The target was HUU16_20355, a UPF0102 family protein from an Omnitrophica bacterium. The site on it combined a leucine-rich helix, flanked by charged residues, with neighboring strands and loops. The binder was a 123-residue nanobody.

Target sequence: MVRRYLTGKGLAILEQNFHTPRGEIDLIARDEATLVFIEVKMRRGNAHGAPAEAVDGRKRRRMLLAALEYLSGFPDSCDCRFDVIALAVDPQGLARLDHFPNAFEATGEDLP

Starting nanobody: QVQLQESGGGLVQAGGSLRLSCTASGRTSSVSIMGWFRQAPGKEREFVATVSSSDGITDYADSVKGRFTISRDNAKNTVYLQMNSLKPEDTAVYYCAALFLISSSRRPYGLYWGQGTQVTVSS

Predicted starting complex, target first:
């Protein structure tokens, strides 16, 4: 489901379940020139709310470290972003997918 | 655009110390993580240490824990690597790395590498 969604959006999947001693990334894809590091979250039931898009600070840090290790094999600078995909199954068994691009919050340094 | 300038490398005897520094200049407003990797001849570039800009938490490779300390001066956009109790196996080119994340730019920043600084530890 997630792979079909991503390829339908024009992303090329590069890696699945990339793992290092310091962290892991569920999916690595390319959107044109940008590398996209993706966390897939599974939610049990959503009768009381939408799937959460947030990634806690420890998980965020583990993803950043894994991304740095992935990128250490490429000597050139590159653009990247971090996305979250939330999957949920409602009580009727219907699957839902929510995609949250750039799920890590930026600091406010570039704001007016 | 973004430039990373390393300094502090050199030749040192085993057991000695060196302090590396890396200053980020240019559009540095959204640095998320900075750190150090190293590459010995014939080997892949390997993780050494990082410090997160958001919470200040550090991470180290097992091979350097207890000997190396990473720190950051936010006012100067500079990261330091204090390397103590150096061993011949620490000999490598040390690269500064910075990962910039932005939330809404058509031209997102990504990973940047410095040019590297040589550290040589003689026995």
């Amino acid at each position: 489901m997630v792979r079909r969604y991503l390829t339908g959006k024009g992303l090329a999947i590069l890696e699945q379940n990339f793992h290092t001693p310091r962290g892991e990334i569920d999916l690595i894809a390319r959107d044109e020139a940008t590398l996209v590091f993706i966390e897939v979250k599974m939610r049990r039931g959503n009768a009381h709310g939408a799937p959460a898009e947030a990634v806690d600070g420890r998980k965020r840090r583990r993803m950043l470290l894994a991304a740095l290790e992935y990128l250490s094999g490429f000597p050139d600078s590159c653009d990247c972003r971090f996305d979250v995909i939330a999957l949920a199954v409602d009580p009727q068994g219907l699957a839902r997918l929510d995609h949250f691009p750039n799920a890590f919050e930026a600091t406010g340094e570039d704001l007016p | 655009q973004v430039q990373l300038q390393e300094s502090g490398g050199g030749l040192v005897q085993a057991g000695g110390s060196l302090r590396l520094s890396c200053t980020a200049s240019g559009r540095t407003s959204s640095v998320s993580i900075m750190g150090w990797f190293r590459q010995a001849p014939g080997k892949e570039r390997e993780f050494v240490a990082t410090v997160s800009s958001s919470d200040g938490i550090t991470d180290y490779a097992d091979s350097v824990k207890g000997r190396f300390t990473i720190s950051r001066d936010n006012a100067k956009n500079t990261v330091y690597l204090q390397m103590n109790s150096l061993k011949p196996e620490d000999t490598a080119v040390y690269y500064c790395a910075a990962l910039f994340l932005i939330s809404s730019s058509r031209r997102p920043y990504g990973l940047y590498w410095g040019q590297g600084t040589q550290v040589t530890v003689s026995s």

Nothing was tested in a lab, so the structures and binding effects are all computed predictions. Residues are numbered sequentially along each chain, without an antibody scheme, and every edit was to the nanobody.

## Variant 1: Position 33

Tryptophan in place of Ile33 was predicted to impair binding. The CDR1 isoleucine had rested against the target's Leu64, Leu65 and Leu68, but tryptophan kept only Leu64. The nanobody shifted, and its Asp55 lost a salt bridge to target Arg61. The large ring probably fitted poorly against the helix.

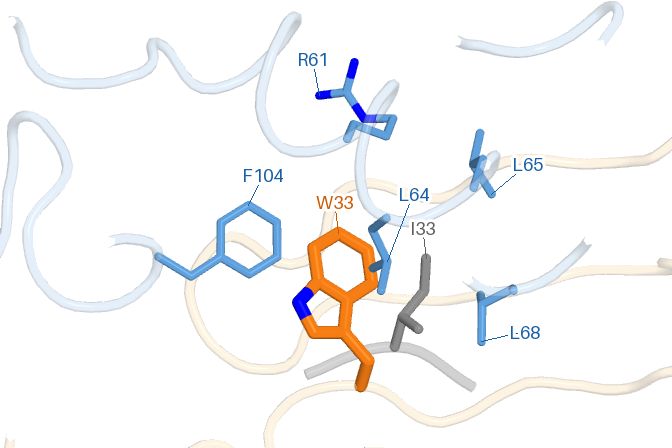
Tryptophan (orange) in place of Ile33 (gray), with target Leu64, Leu65 and Leu68 in blue. Only one of the repeated predictions is pictured each time, with dashes for its possible hydrogen bonds; the discussion ignores those that don't recur across predictions.

## Variant 2: An edit in each CDR

Asparagine in place of Ser30, threonine in place of Ile57 and aspartate in place of Ser103 left predicted binding about the same. Threonine preserved the packing against target Arg61, position 30 only grazed the target, and position 103 had no lasting contact. The starting design stayed.

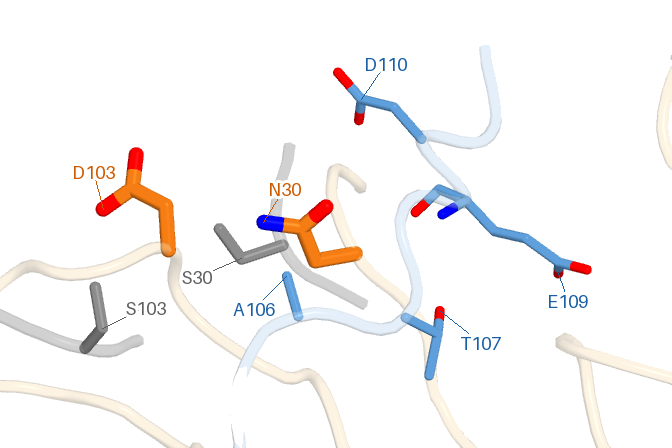
Asparagine in place of Ser30 and aspartate in place of Ser103, with target Ala106, Glu109 and Asp110.

## Variant 3: Position 107

Glycine in place of Arg107 was predicted to improve binding, and this became the best design so far. The arginine had no steady partner, and glycine merely brushed the target. Its CDR3 neighbors gained, however: Ser105 formed a backbone hydrogen bond with target Ala106, and Arg106 a salt bridge with target Glu105. Glycine's small size and flexibility may have let the loop settle closer.

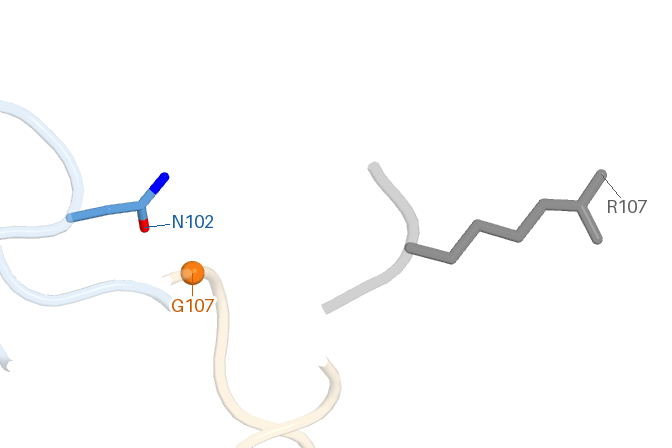
Glycine in place of Arg107, with target Asn102 and the old binder overlaid on the new pose.

## Variant 4: Positions 99, 104 and 106

Together, alanine in place of Leu99, asparagine in place of Ser104 and glutamine in place of Arg106 were predicted to impair binding severely. Alanine still touched target Leu64 but no longer reached Leu68. Glutamine gave up the salt bridge to target Glu105 and a hydrogen bond to Asn102. Either the reduced hydrophobic packing or the lost polar contacts could have been responsible.

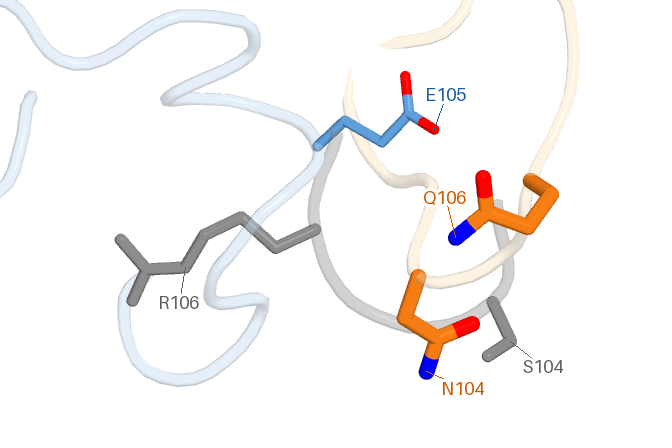
Glutamine in place of Arg106 and asparagine in place of Ser104, with target Glu105 and the old binder overlaid on the new pose.

## Variant 5: Positions 57, 104 and 108

Predicted binding hardly moved with threonine in place of Ile57, proline in place of Ser104 and isoleucine in place of Pro108. The new proline met target Asp110, and the isoleucine lay against target Asp79 and Arg81. Losses elsewhere, including the backbone bond to target Ala106, may have offset these gains. The variant was set aside.

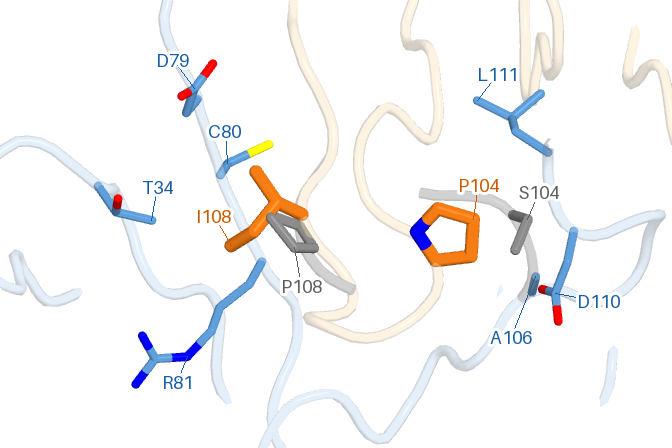
Isoleucine in place of Pro108 and proline in place of Ser104, with target Asp79, Arg81 and Asp110.

## Variant 6: Positions 104, 108 and 110

Proline in place of Ser104, isoleucine in place of Pro108 and threonine in place of Gly110 were predicted to improve binding, and all were carried forward. In a shifted pose, the isoleucine packed against target Asp79 while the threonine hydrogen-bonded to it, something glycine had no side chain to do. Comparison with variant 5 pointed toward Thr110, though that variant had also altered position 57.

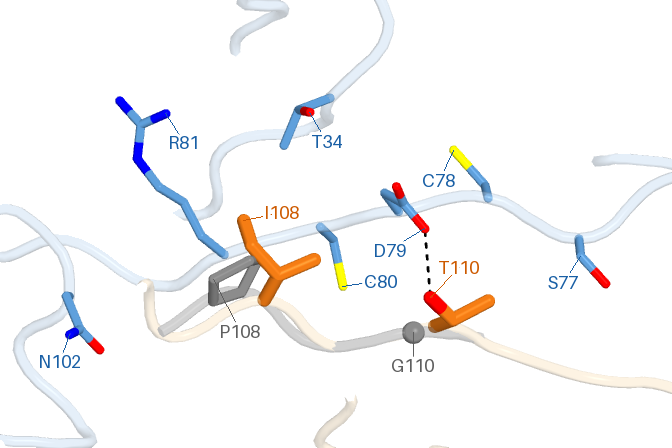
Isoleucine in place of Pro108 and threonine in place of Gly110, with target Cys78, Asp79 and Arg81.

## Variant 7: Positions 27, 59, 105 and 107

Leucine in place of both Arg27 and Asp59, arginine in place of Ser105 and tyrosine in place of Gly107 were predicted to impair binding greatly. In CDR2, Leu59 still met target Leu65 but could not replace aspartate's salt bridge to target Arg61. The tyrosine gained packing against target Asn102 and Glu105, perhaps at the expense of the loop shape that glycine allowed. Positions 27 and 105 remained without steady partners.

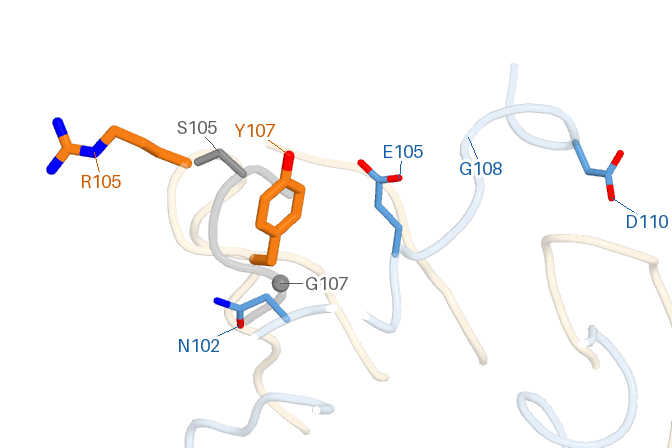
Tyrosine in place of Gly107 and arginine in place of Ser105, with target Asn102 and Glu105.

## Variant 8: Positions 52, 103, 107 and 108

This variant, with glycine in place of Ser52, aspartate in place of Ser103 and arginine in place of both Gly107 and Ile108, was predicted to impair binding. The pose moved, Arg107 hydrogen-bonded to the target backbone at Asn102 and Ala103, and Arg108 formed a salt bridge with target Asp79. These attractive contacts did not explain the decline, although it was consistent with a preference for glycine at 107.

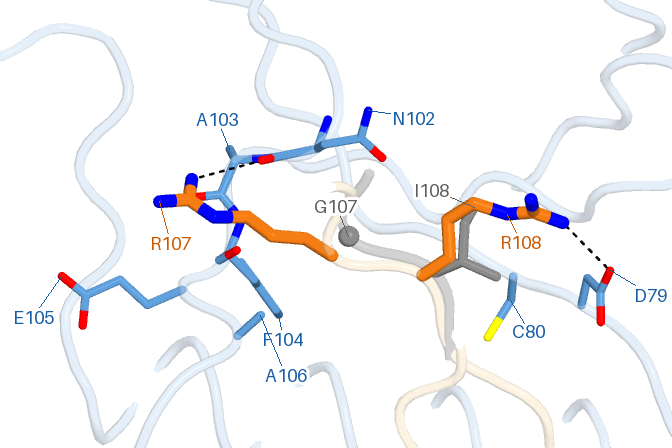
Arginine in place of Gly107 and Ile108, with target Asp79, Asn102 and Ala103.

## Variant 9: Position 111

Methionine in place of Leu111 made little difference to predicted binding and was not kept. Both side chains lay against target Leu68 and Leu71, and the backbone hydrogen bond to target Ser77 survived. This patch seemed to accept either hydrophobic residue.

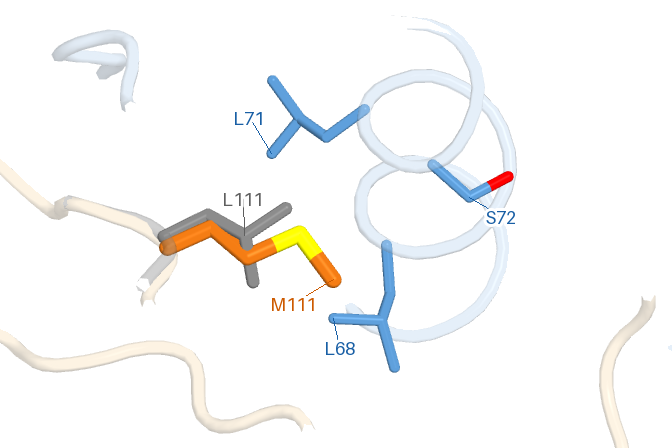
Methionine in place of Leu111, with target Leu68, Leu71 and Ser72.

## Variant 10: Positions 102, 108 and 111

Combining leucine in place of Ile102, valine in place of Ile108 and lysine in place of Leu111 was predicted to impair binding. Lysine added hydrogen bonds to the target backbone at Phe74, Asp76 and Cys78 but lost contact with Leu68. A charged residue may have suited the leucine patch poorly. The other edits changed their own contacts little, though they could not be ruled out.

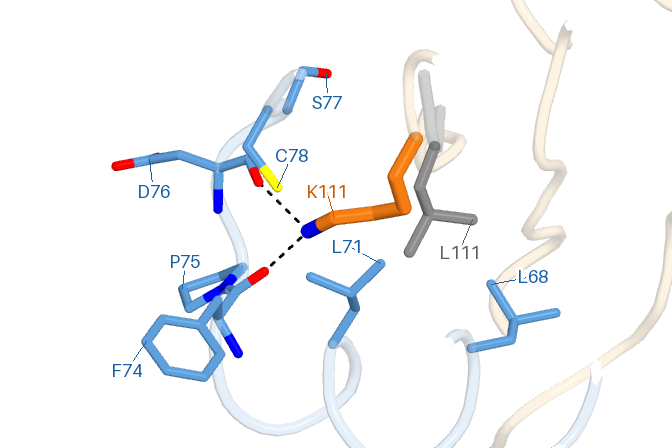
Lysine in place of Leu111, with target Leu68, Leu71, Phe74 and Asp76.

## Variant 11: Positions 30, 52, 104 and 105

With glycine in place of both Ser30 and Ser52, serine in place of Pro104 and threonine in place of Ser105, predicted binding was essentially unchanged. None of these positions did more than skim the target, before or after. The best design so far stood.

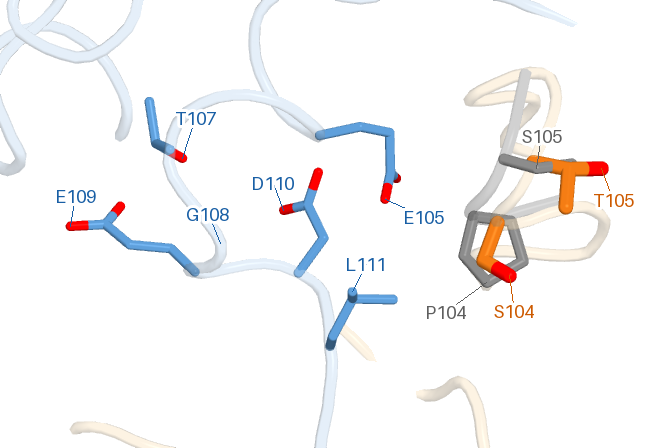
Serine in place of Pro104 and threonine in place of Ser105, with target Glu105 and Asp110.

## Variant 12: Positions 27, 57, 101 and 109

Methionine in place of both Arg27 and Leu101, aspartate in place of Ile57 and glutamate in place of Tyr109 were predicted to impair binding. The tyrosine had packed against target Phe82 and Phe104 and hydrogen-bonded to Glu105. Glutamate traded those contacts for target Ala106, keeping the backbone bond to Cys80. Contacts at the other edited positions were unchanged, making the missing aromatic ring a likely cause.

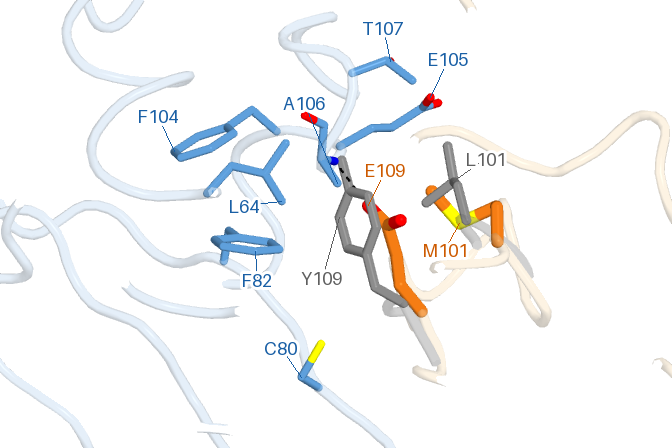
Glutamate in place of Tyr109 and methionine in place of Leu101, with target Phe82, Phe104 and Glu105.

## Variant 13: Positions 50, 103, 105 and 109

A variant carrying tyrosine in place of Thr50, threonine in place of Ser103, glycine in place of Ser105 and arginine in place of Tyr109 was predicted to impair binding. Arginine held on to target Cys80 and Phe82 but lost Phe104 and Glu105. The bulky Tyr50 reached target Arg61, while the pose shifted and the binder's Asp59 parted from target Arg61 and Leu65. Either region might have caused the drop.

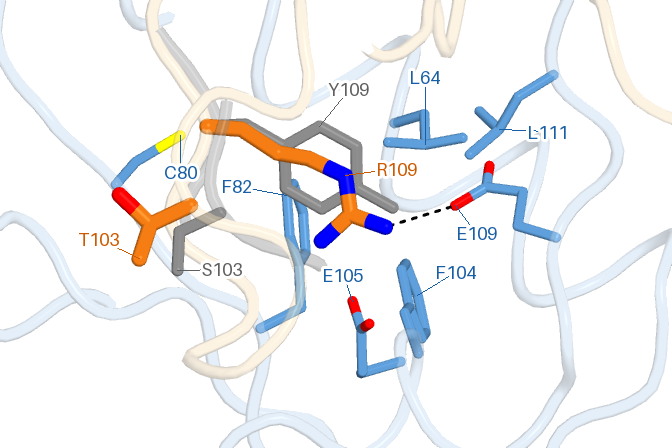
Arginine in place of Tyr109 and threonine in place of Ser103, with target Cys80, Phe82 and Phe104.

## Variant 14: Position 105

On its own, threonine in place of Ser105 was predicted to be roughly neutral for binding. Neither residue held a contact with the target, so the extra methyl group apparently had nothing to engage. The edit was not adopted here.

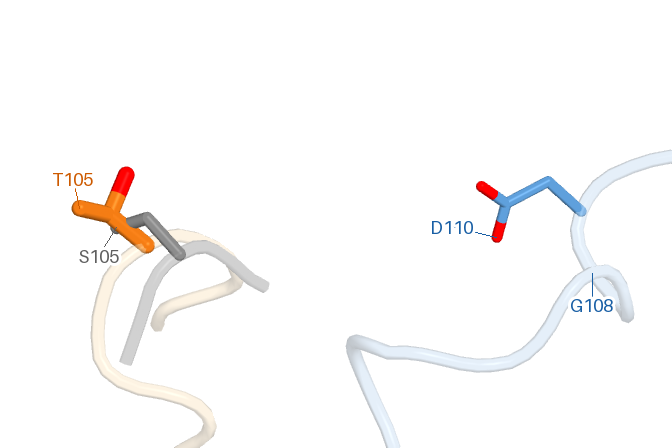
Threonine in place of Ser105, with target Gly108 and Asp110.

## Variant 15: Positions 103, 104 and 107

Glutamine in place of Ser103, glycine in place of Pro104 and isoleucine in place of Gly107 were predicted to impair binding. Isoleucine met target Asn102, but the binder's Asp59 lost its salt bridge and its Leu111 came away from target Leu68. Changing both a proline and a glycine may have reshaped CDR3 enough to disturb distant contacts.

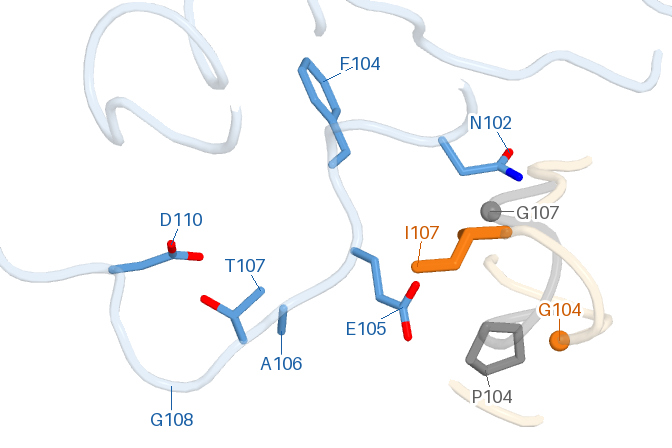
Isoleucine in place of Gly107 and glycine in place of Pro104, with target Asn102, Glu105 and Asp110.

## Variant 16: Position 27

Isoleucine in place of Arg27 left predicted binding much as it was, and was dropped. This CDR1 position had no stable contact with either side chain, which probably explained its indifference to charge.

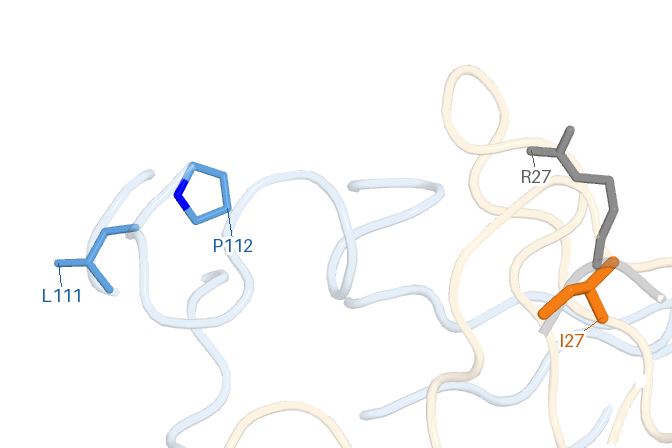
Isoleucine in place of Arg27, with the target's Leu111 and Pro112.

## Variant 17: Positions 99, 100, 105 and 111

Phenylalanine in place of Leu99, valine in place of Phe100, threonine in place of Ser105 and methionine in place of Leu111 were predicted to improve binding, and all were kept. In the best design so far, Leu99 had only grazed the target. Phenylalanine reached across target Leu64, Leu68, Leu71, Cys80 and Phe82, apparently filling a hydrophobic hollow between helix and strand. The edits at 105 and 111 had each been neutral alone. Phe99 was thus the likeliest contributor, although Val100, without a steady contact, could have helped indirectly.

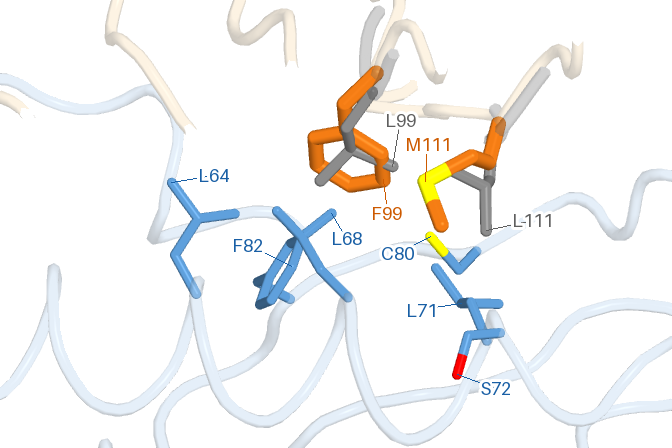
Phenylalanine in place of Leu99 and methionine in place of Leu111, with target Leu64, Leu68, Leu71, Cys80 and Phe82.

## What this target wants

Variant 17 was the best overall. It was predicted to bind far better than the starting nanobody, with moderate confidence in the modelled interface.

Final sequence: QVQLQESGGGLVQAGGSLRLSCTASGRTSSVSIMGWFRQAPGKEREFVATVSSSDGITDYADSVKGRFTISRDNAKNTVYLQMNSLKPEDTAVYYCAAFVLISPTRGIYTMYWGQGTQVTVSS

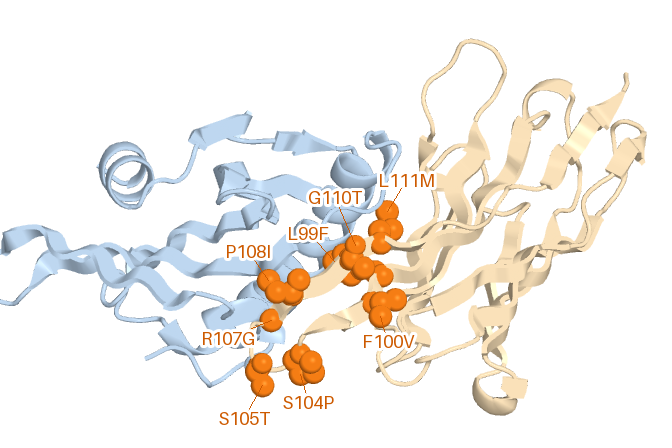
The final complex, with the target pale blue, the binder pale orange and side chains that differ from the start as orange spheres.

The predictions favored hydrophobic cover for the target's helix: isoleucine at binder position 33, phenylalanine at 99 and leucine or methionine at 111. The framework's Phe37, Phe47 and Trp113 also lay along that helix but were never varied. Nearby, an aspartate at 59 suited target Arg61.

Elsewhere in CDR3, they favored glycine at 107 and tyrosine at 109, its ring against target Phe82 and its backbone paired with Cys80. The binder's Arg106, Ile108 and Thr110 added contacts to target Asn102, Asp79 and Cys78. Most of these preferences were inferred from grouped edits, with those at 33 and 107 the best isolated.

The predictions argued against tryptophan at 33 and, less directly, against alanine at 99, bulky residues at 107, charges at 109 or 111, and removing the charge at 59. Extra hydrogen bonds were no guarantee of better predicted binding when they came with lost hydrophobic packing or the loss of Gly107.